# Side-chain swaps in a nanobody against a CHCC zinc finger

The target is a zinc finger CHCC-type domain-containing protein from Alphaproteobacteria, and the sequence here may represent just one domain of it.

Target sequence: MDHSSIPHFHNDDGVSKIEISAREFQCIGALPPFDHPHIYLDMGAENEIVCPYCSTHYIYNSKLTEGLADPVSALFQPEQD

Starting nanobody: QLQLVESGGGLVQPGGSLRLSCEASGFSLSNYAMYWYRQAPGKQRELVAFIGLNGRLYYADSVKGRFTISRDNAKNTVYLQMNSLRPEDTAIYYCVTLRLRDDRYYKYWGKGTPVTVSS

Computed backbone of the complex, before any changes:
């Protein structure tokens, strides 16, 4: 999968888990400028992964619209610079 | 040559306790988040416990209050103390970390240590 096409997520809401429709994604932890290093995470064969920086627990949910999350606010849509 | 070697598994009666150990070599545990996963026969691997770089902890709902993850950086070892064991805890237990390769974090798995809880 192309890195440029993967979704980015954050946990400013501070929820215990975030459901996402991607198995490969970037975690940024929080919205800029409070983000941690943007890291690419790969769930592998499992349907979950925990971010080593912010400890957010991501759960794969194939029923979500591709590229989105539950809560929907977890999706990071960077502004064009 | 990064290695993770689990030990401490075995046969135990319901209500018993075991302590699993995972010794790391080729890297320092103080620089890595560490995970315990398990795989019961015929089931997918599932996350059991996590200890982060900042000391944050996670436990699966099925093990909260019974299992405790900890680490000893001087021994480069992570532990899983398992108390009040139940037959459904029967599984192969894996020590896991995230390894960076080509700017991606992938799960890197130990060989596993079997745990059987049977009356």
């Amino acid at each position: 999968m192309d890195h440029s096409s993967i979704p980015h997520f954050h946990n400013d809401d501070g929820v215990s888990k975030i459901e996402i429709s991607a198995r490969e994604f970037q975690c940024i932890g929080a919205l800029p400028p409070f983000d941690h290093p943007h890291i690419y995470l790969d769930m592998g064969a499992e349907n979950e992964i925990v971010c080593p920086y912010c400890s957010t627990h991501y759960i794969y949910n194939s029923k979500l619209t591709e590229g989105l999350a539950d809560p929907v606010s977890a999706l990071f849509q960077p502004e064009q610079d | 040559q990064l290695q993770l070697v689990e030990s401490g598994g075995g046969l135990v009666q319901p209500g018993g306790s075991l302590r699993l150990s995972c010794e790391a070599s080729g890297f320092s545990l103080s620089n890595y988040a560490m995970y315990w996963y398990r795989q019961a026969p015929g089931k997918q691997r599932e996350l059991v416990a996590f200890i982060g770089l900042n000391g944050r902890l996670y436990y699966a709902d099925s093990v909260k209050g019974r299992f405790t993850i900890s680490r000893d950086n001087a021994k480069n070892t992570v532990y899983l103390q398992m108390n009040s064991l139940r037959p459904e805890d029967t599984a192969i237990y894996y020590c896991v970390t995230l390894r960076l390769r080509d700017d991606r974090y992938y799960k890197y798995w130990g060989k596993g240590t079997p745990v059987t809880v049977s009356s």

The site spans strands and loops, mixing hydrophobic target residues (I39, I49, V50, P52) with acidic ones (E24, D42, E46, E48). Below, target residues are always labelled as such, and all others belong to the nanobody. Numbering is sequential along each chain and follows no antibody scheme.

Every structure and binding effect here is computed, so however reasonable it looks, it is not a measurement. Each candidate makes one swap in the current lead, the best design so far, and is compared with it.

## 1. Y106K

Y106 in CDR3 rests against target D42. What happens with lysine in its place?

Result: Predicted affinity increases, and this candidate becomes the current lead. K106 keeps the contact and adds a salt bridge to target D42, while L53 meets target Y53. Complementary charge probably helps.

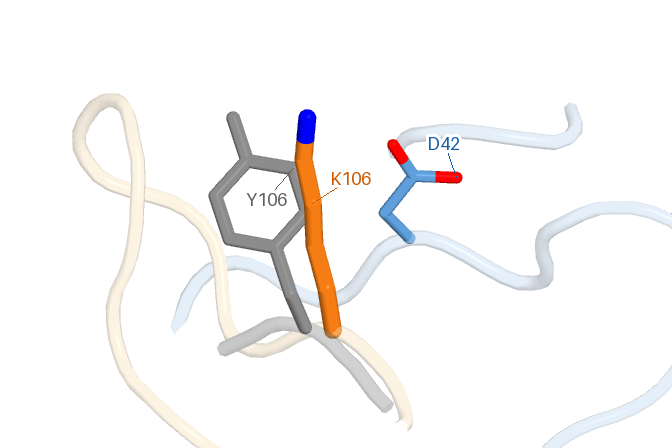
Y106K beside target D42, with the old side chain gray, the new one orange and target residues blue. Here and below, any dashes link polar atoms that lie close in one sampled model; a bond that most other predictions lack is treated as absent in the text.

## 2. Y58L

In the current lead, Y58 in CDR2 only grazes target H57. How does leucine compare?

Result: The candidate ranks higher, and the swap is kept. L58 settles against target H57, suggesting that a compact, branched side chain fits this surface better.

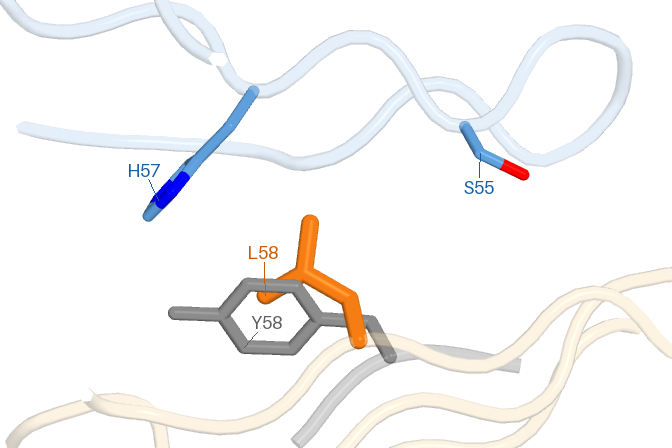
Y58L with target S55 and H57.

## 3. L98K

L98 in CDR3 lies against target I49 and P52. What does lysine do here?

Result: The modelled interaction gets far weaker, so L98 stays. No reliable pose emerges from which to read contacts, but burying a charge against nonpolar residues is likely costly.

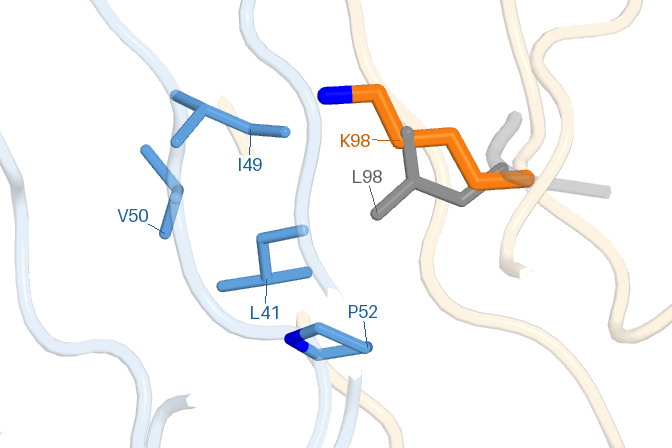
L98K with target L41, I49, V50 and P52.

## 4. K107L

K107 in CDR3 hydrogen-bonds to the backbone of target M43 and E48, forms salt bridges with target E46 and E48, and touches target I49. How does leucine fare?

Result: The swap is expected to enhance affinity and joins the current lead. L107 packs against target E46 and I49. In the framework, Y37 trades its earlier contacts with target E48 for a hydrogen bond to that residue's backbone, and L47 gains packing and a backbone hydrogen bond there. L98 loses touch with target I49.

Exposed salt bridges compete with water, so nonpolar packing and the rearranged framework contacts may be worth more than the lysine's network.

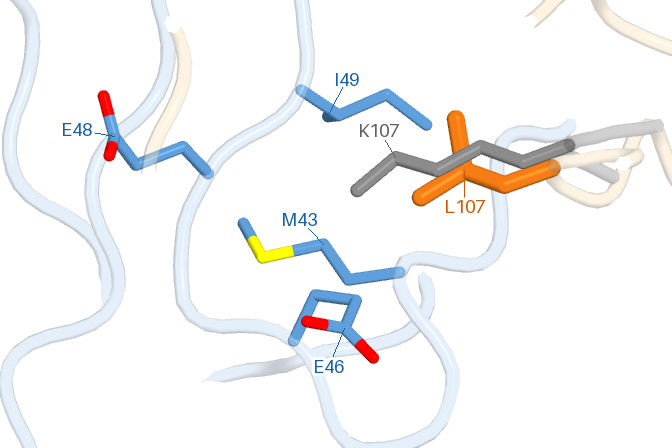
K107L with target M43, E46, E48 and I49.

## 5. Y105H

Y105 in CDR3 leans on target I39, and its backbone hydrogen-bonds with that of target Y40 and D42. What follows from histidine's smaller ring?

Result: Predicted affinity is about the same, and Y105 stays. Histidine makes the same contacts, so the tyrosine hydroxyl appears dispensable.

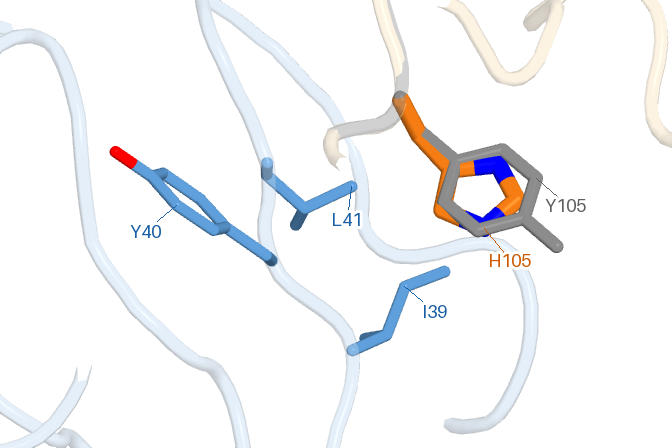
Y105H with target I39, Y40 and L41.

## 6. Y35E

Y35 in CDR1 packs against target V50 and hydrogen-bonds to its backbone. What if it becomes glutamate?

Result: This candidate ranks lower and is set aside. E35 scarcely reaches target V50. Some packing appears elsewhere, but Y37 loses its hydrogen bond to target E48, and R104 its bond to target Y40. A shorter, charged side chain probably cannot replace tyrosine's combination of ring and hydroxyl.

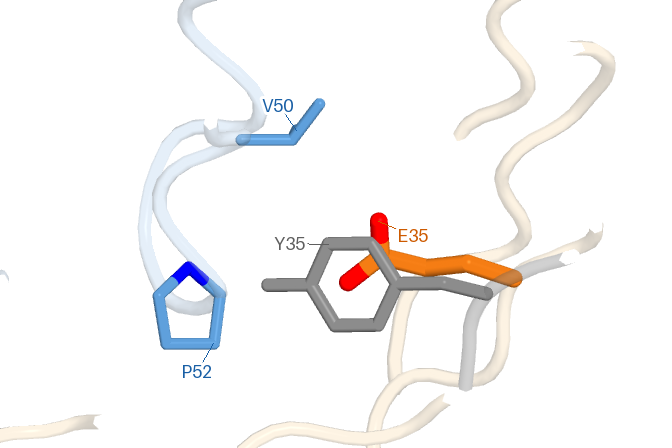
Y35E with target V50 and P52.

## 7. R56I

R56 in CDR2 touches target S55. Does branched, nonpolar isoleucine make a difference?

Result: The ranking hardly moves, and R56 remains. I56 only brushes target S55, which suggests this contact contributes little.

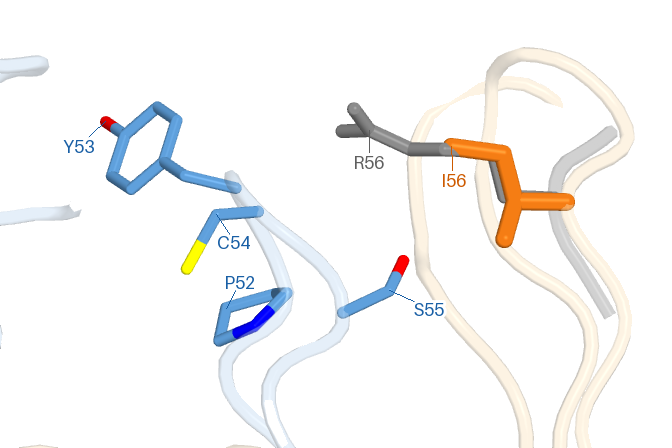
R56I with target P52, Y53, C54 and S55.

## 8. R104M

R104 in CDR3 forms a salt bridge with target E24, hydrogen-bonds to target Y40 and lies against target Y40 and D42. How does uncharged methionine compare?

Result: The modelled interaction is about as strong, and the swap is not kept. M104 packs against all those residues, and the salt bridge from K106 to target D42, absent in the current lead, returns. These contacts may offset the lost polar bonds.

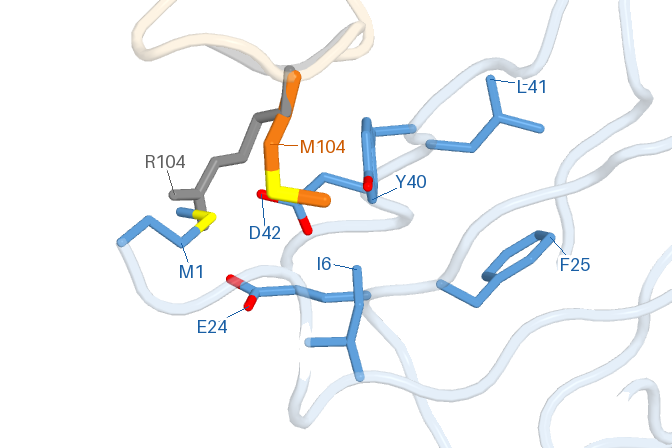
R104M with nearby target residues, including E24, Y40 and D42.

## 9. K106R

K106 sits against target D42, without a steady salt bridge in the current lead. What does arginine change?

Result: Predicted affinity holds roughly level, so K106 stays. R106 touches target D42 and forms a salt bridge with it, yet either positive side chain seems to serve.

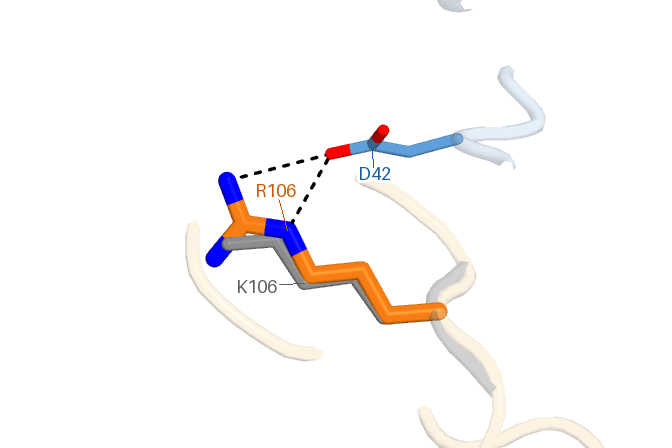
K106R beside target D42.

## 10. R104G

R104 reaches target E24, Y40 and D42. What happens when glycine removes the side chain?

Result: Predicted affinity decreases, and R104 is retained. G104 has little contact with target Y40, although K106 again pairs with target D42. Since methionine is tolerated, the likely cost is lost packing, perhaps along with a more flexible loop.

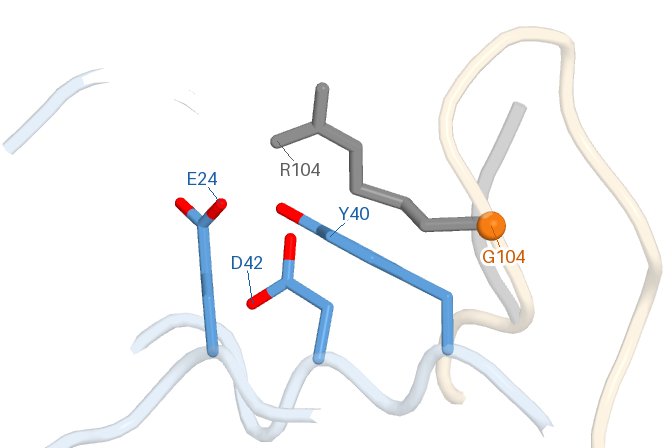
R104G with target E24, Y40 and D42.

## 11. R56L

R56 rests on target S55. How does leucine do in that spot?

Result: The candidate ranks about level with the current lead, which stands. L56 keeps the contact, so a positive charge seems unnecessary here.

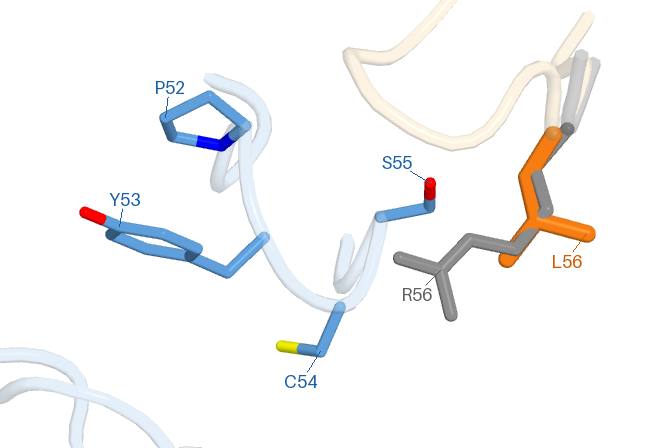
R56L with target P52, Y53, C54 and S55.

## 12. Y105R

Y105 contacts target I39 and pairs with the backbone of target Y40 and D42. What is the effect of arginine?

Result: The swap is expected to reduce affinity and is dropped. R105 keeps these contacts and also touches target L41, so contacts alone do not explain the decline. Given the histidine result, a ring may suit this hydrophobic spot better than a flexible, charged chain.

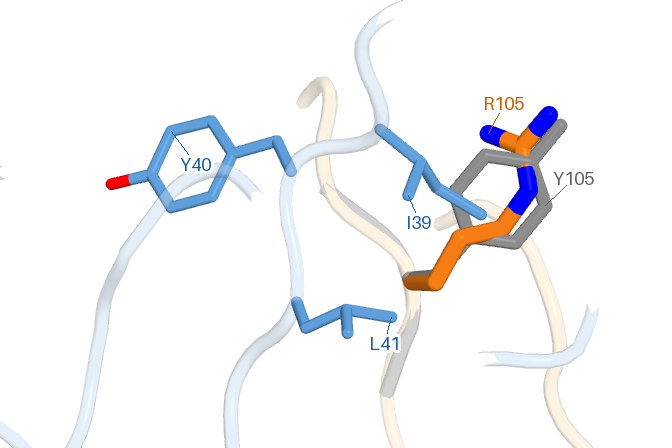
Y105R with target I39, Y40 and L41.

## 13. N54S

N54 in CDR2 has no lasting contact with the target. Does serine alter the picture?

Result: Predicted affinity is essentially unchanged, and N54 stays. Serine makes no steady contact either, and a new contact between L53 and target P52 brings no evident benefit.

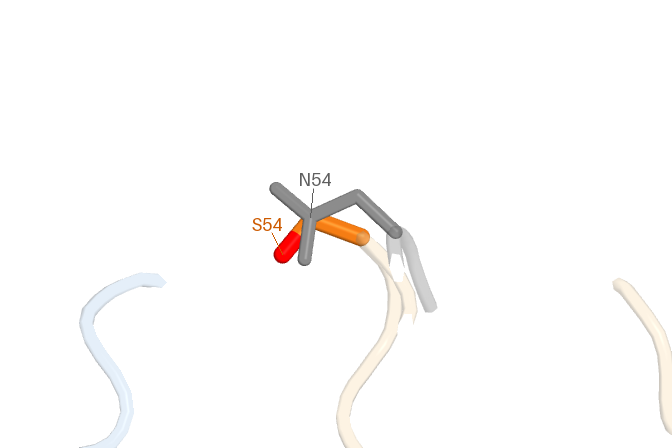
N54S, with no target residue near enough to draw.

## 14. F50I

F50 in CDR2 lies across target V50 and S55. How does isoleucine, another hydrophobic residue, perform?

Result: Predicted affinity is far lower, so F50 remains. I50 touches only target V50, and L58 loses target H57. New contacts from L47 to target V50 and from L53 to target P52 do not compensate. The broad ring probably fills space that isoleucine cannot.

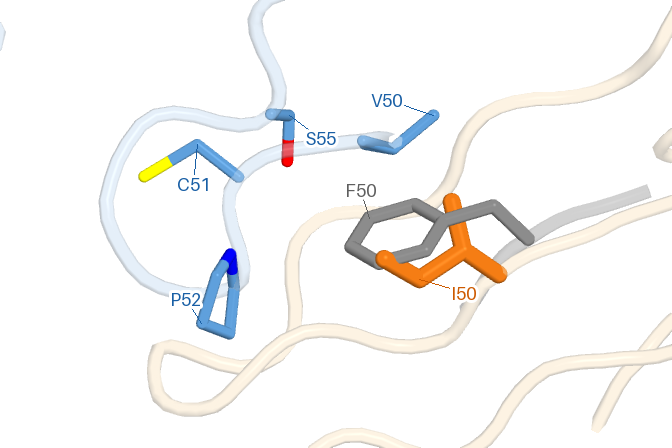
F50I with target V50, C51, P52 and S55.

## 15. L107N

L107 nestles against target E46 and I49. What about asparagine, similar in size but polar?

Result: The candidate ranks far lower and is discarded. N107 merely skims target E46, and Y37 loses its hydrogen bond to the backbone of target E48. Leucine and lysine both reach target I49 while asparagine does not, suggesting that hydrocarbon packing matters here.

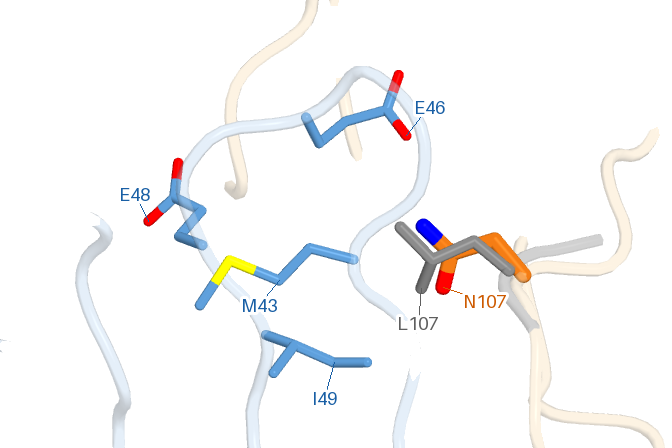
L107N with target M43, E46, E48 and I49.

## 16. S28T

S28 in CDR1 makes no consistent target contact. Does threonine's extra methyl group matter?

Result: The modelled interaction stays much the same, and the swap is left out. T28 also lacks a steady contact, which probably explains why.

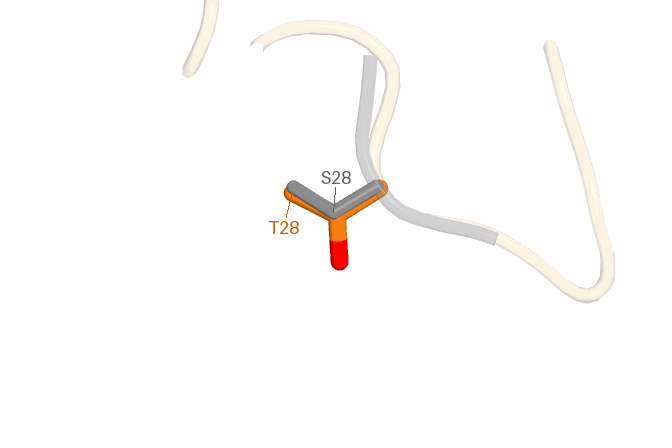
S28T, with no target residue close enough to show.

## 17. R56S

The long side chain of R56 meets target S55. What comes of shortening it to serine?

Result: Little changes in predicted affinity, and R56 stays. S56 makes only glancing contact with target S55, so length seems unimportant here.

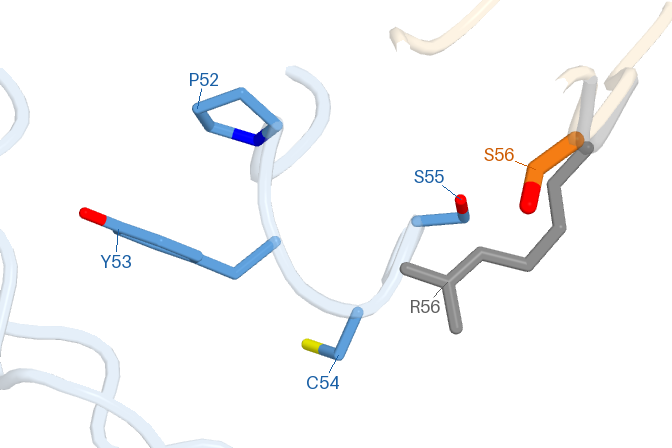
R56S with target P52, Y53, C54 and S55.

## 18. L58Y

L58 now touches target V50 and H57. How does a return to tyrosine fare with L107 in place?

Result: The modelled interaction gets weaker, so L58 is kept. Y58 touches and hydrogen-bonds to target H57 but misses target V50. L47 also loses target H57, and D61 loses its salt bridge with target K17. As in candidate 2, leucine seems the better fit, even against an added hydrogen bond.

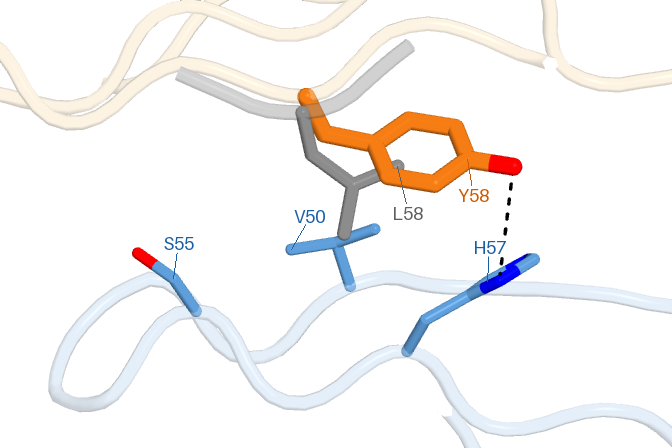
L58Y with target V50, S55 and H57.

## 19. R56K

R56 lies next to target S55. What does lysine, with the same charge, do?

Result: It ranks about the same, leaving the current lead in place. K56 preserves the contact, consistent with a permissive position.

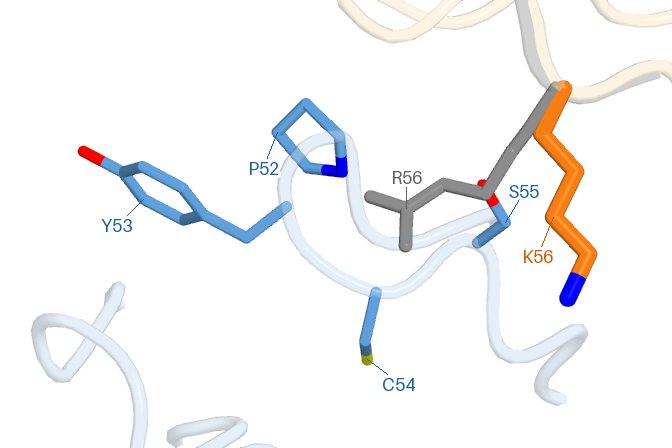
R56K with target P52, Y53, C54 and S55.

## What this target wants from a binder

The best design overall is Y58L + Y106K + K107L. It ranks far higher than the start, and its interface is predicted with confidence.

Final nanobody: QLQLVESGGGLVQPGGSLRLSCEASGFSLSNYAMYWYRQAPGKQRELVAFIGLNGRLLYADSVKGRFTISRDNAKNTVYLQMNSLRPEDTAIYYCVTLRLRDDRYKLYWGKGTPVTVSS

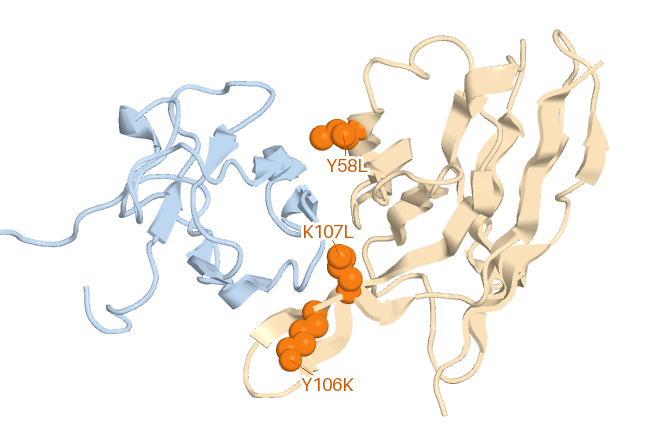
The final complex, with the target pale blue, the nanobody pale orange and the side chains that differ from the start as orange spheres.

The predictions favor well-fitted nonpolar contact around target I49, V50 and P52. That means leucine at nanobody positions 58, 98 and 107, phenylalanine at 50, and tyrosine at 35, where it also bonds to the target backbone. The largest predicted losses come from lysine at 98, asparagine at 107 and isoleucine at 50. Glutamate at 35 and tyrosine at 58 are also disfavored.

Where CDR3 runs along the target strand from I39 to D42, the predictions favor a long side chain at nanobody position 104, a ring at 105 and a positive charge at 106. They argue against glycine at 104 and arginine at 105. Nanobody positions 28, 54 and 56 are indifferent to the swaps tried.

Although the site is rich in acidic residues, an extra salt bridge or hydrogen bond does not reliably raise predicted affinity. Shape and hydrophobic fit appear to be the better guides.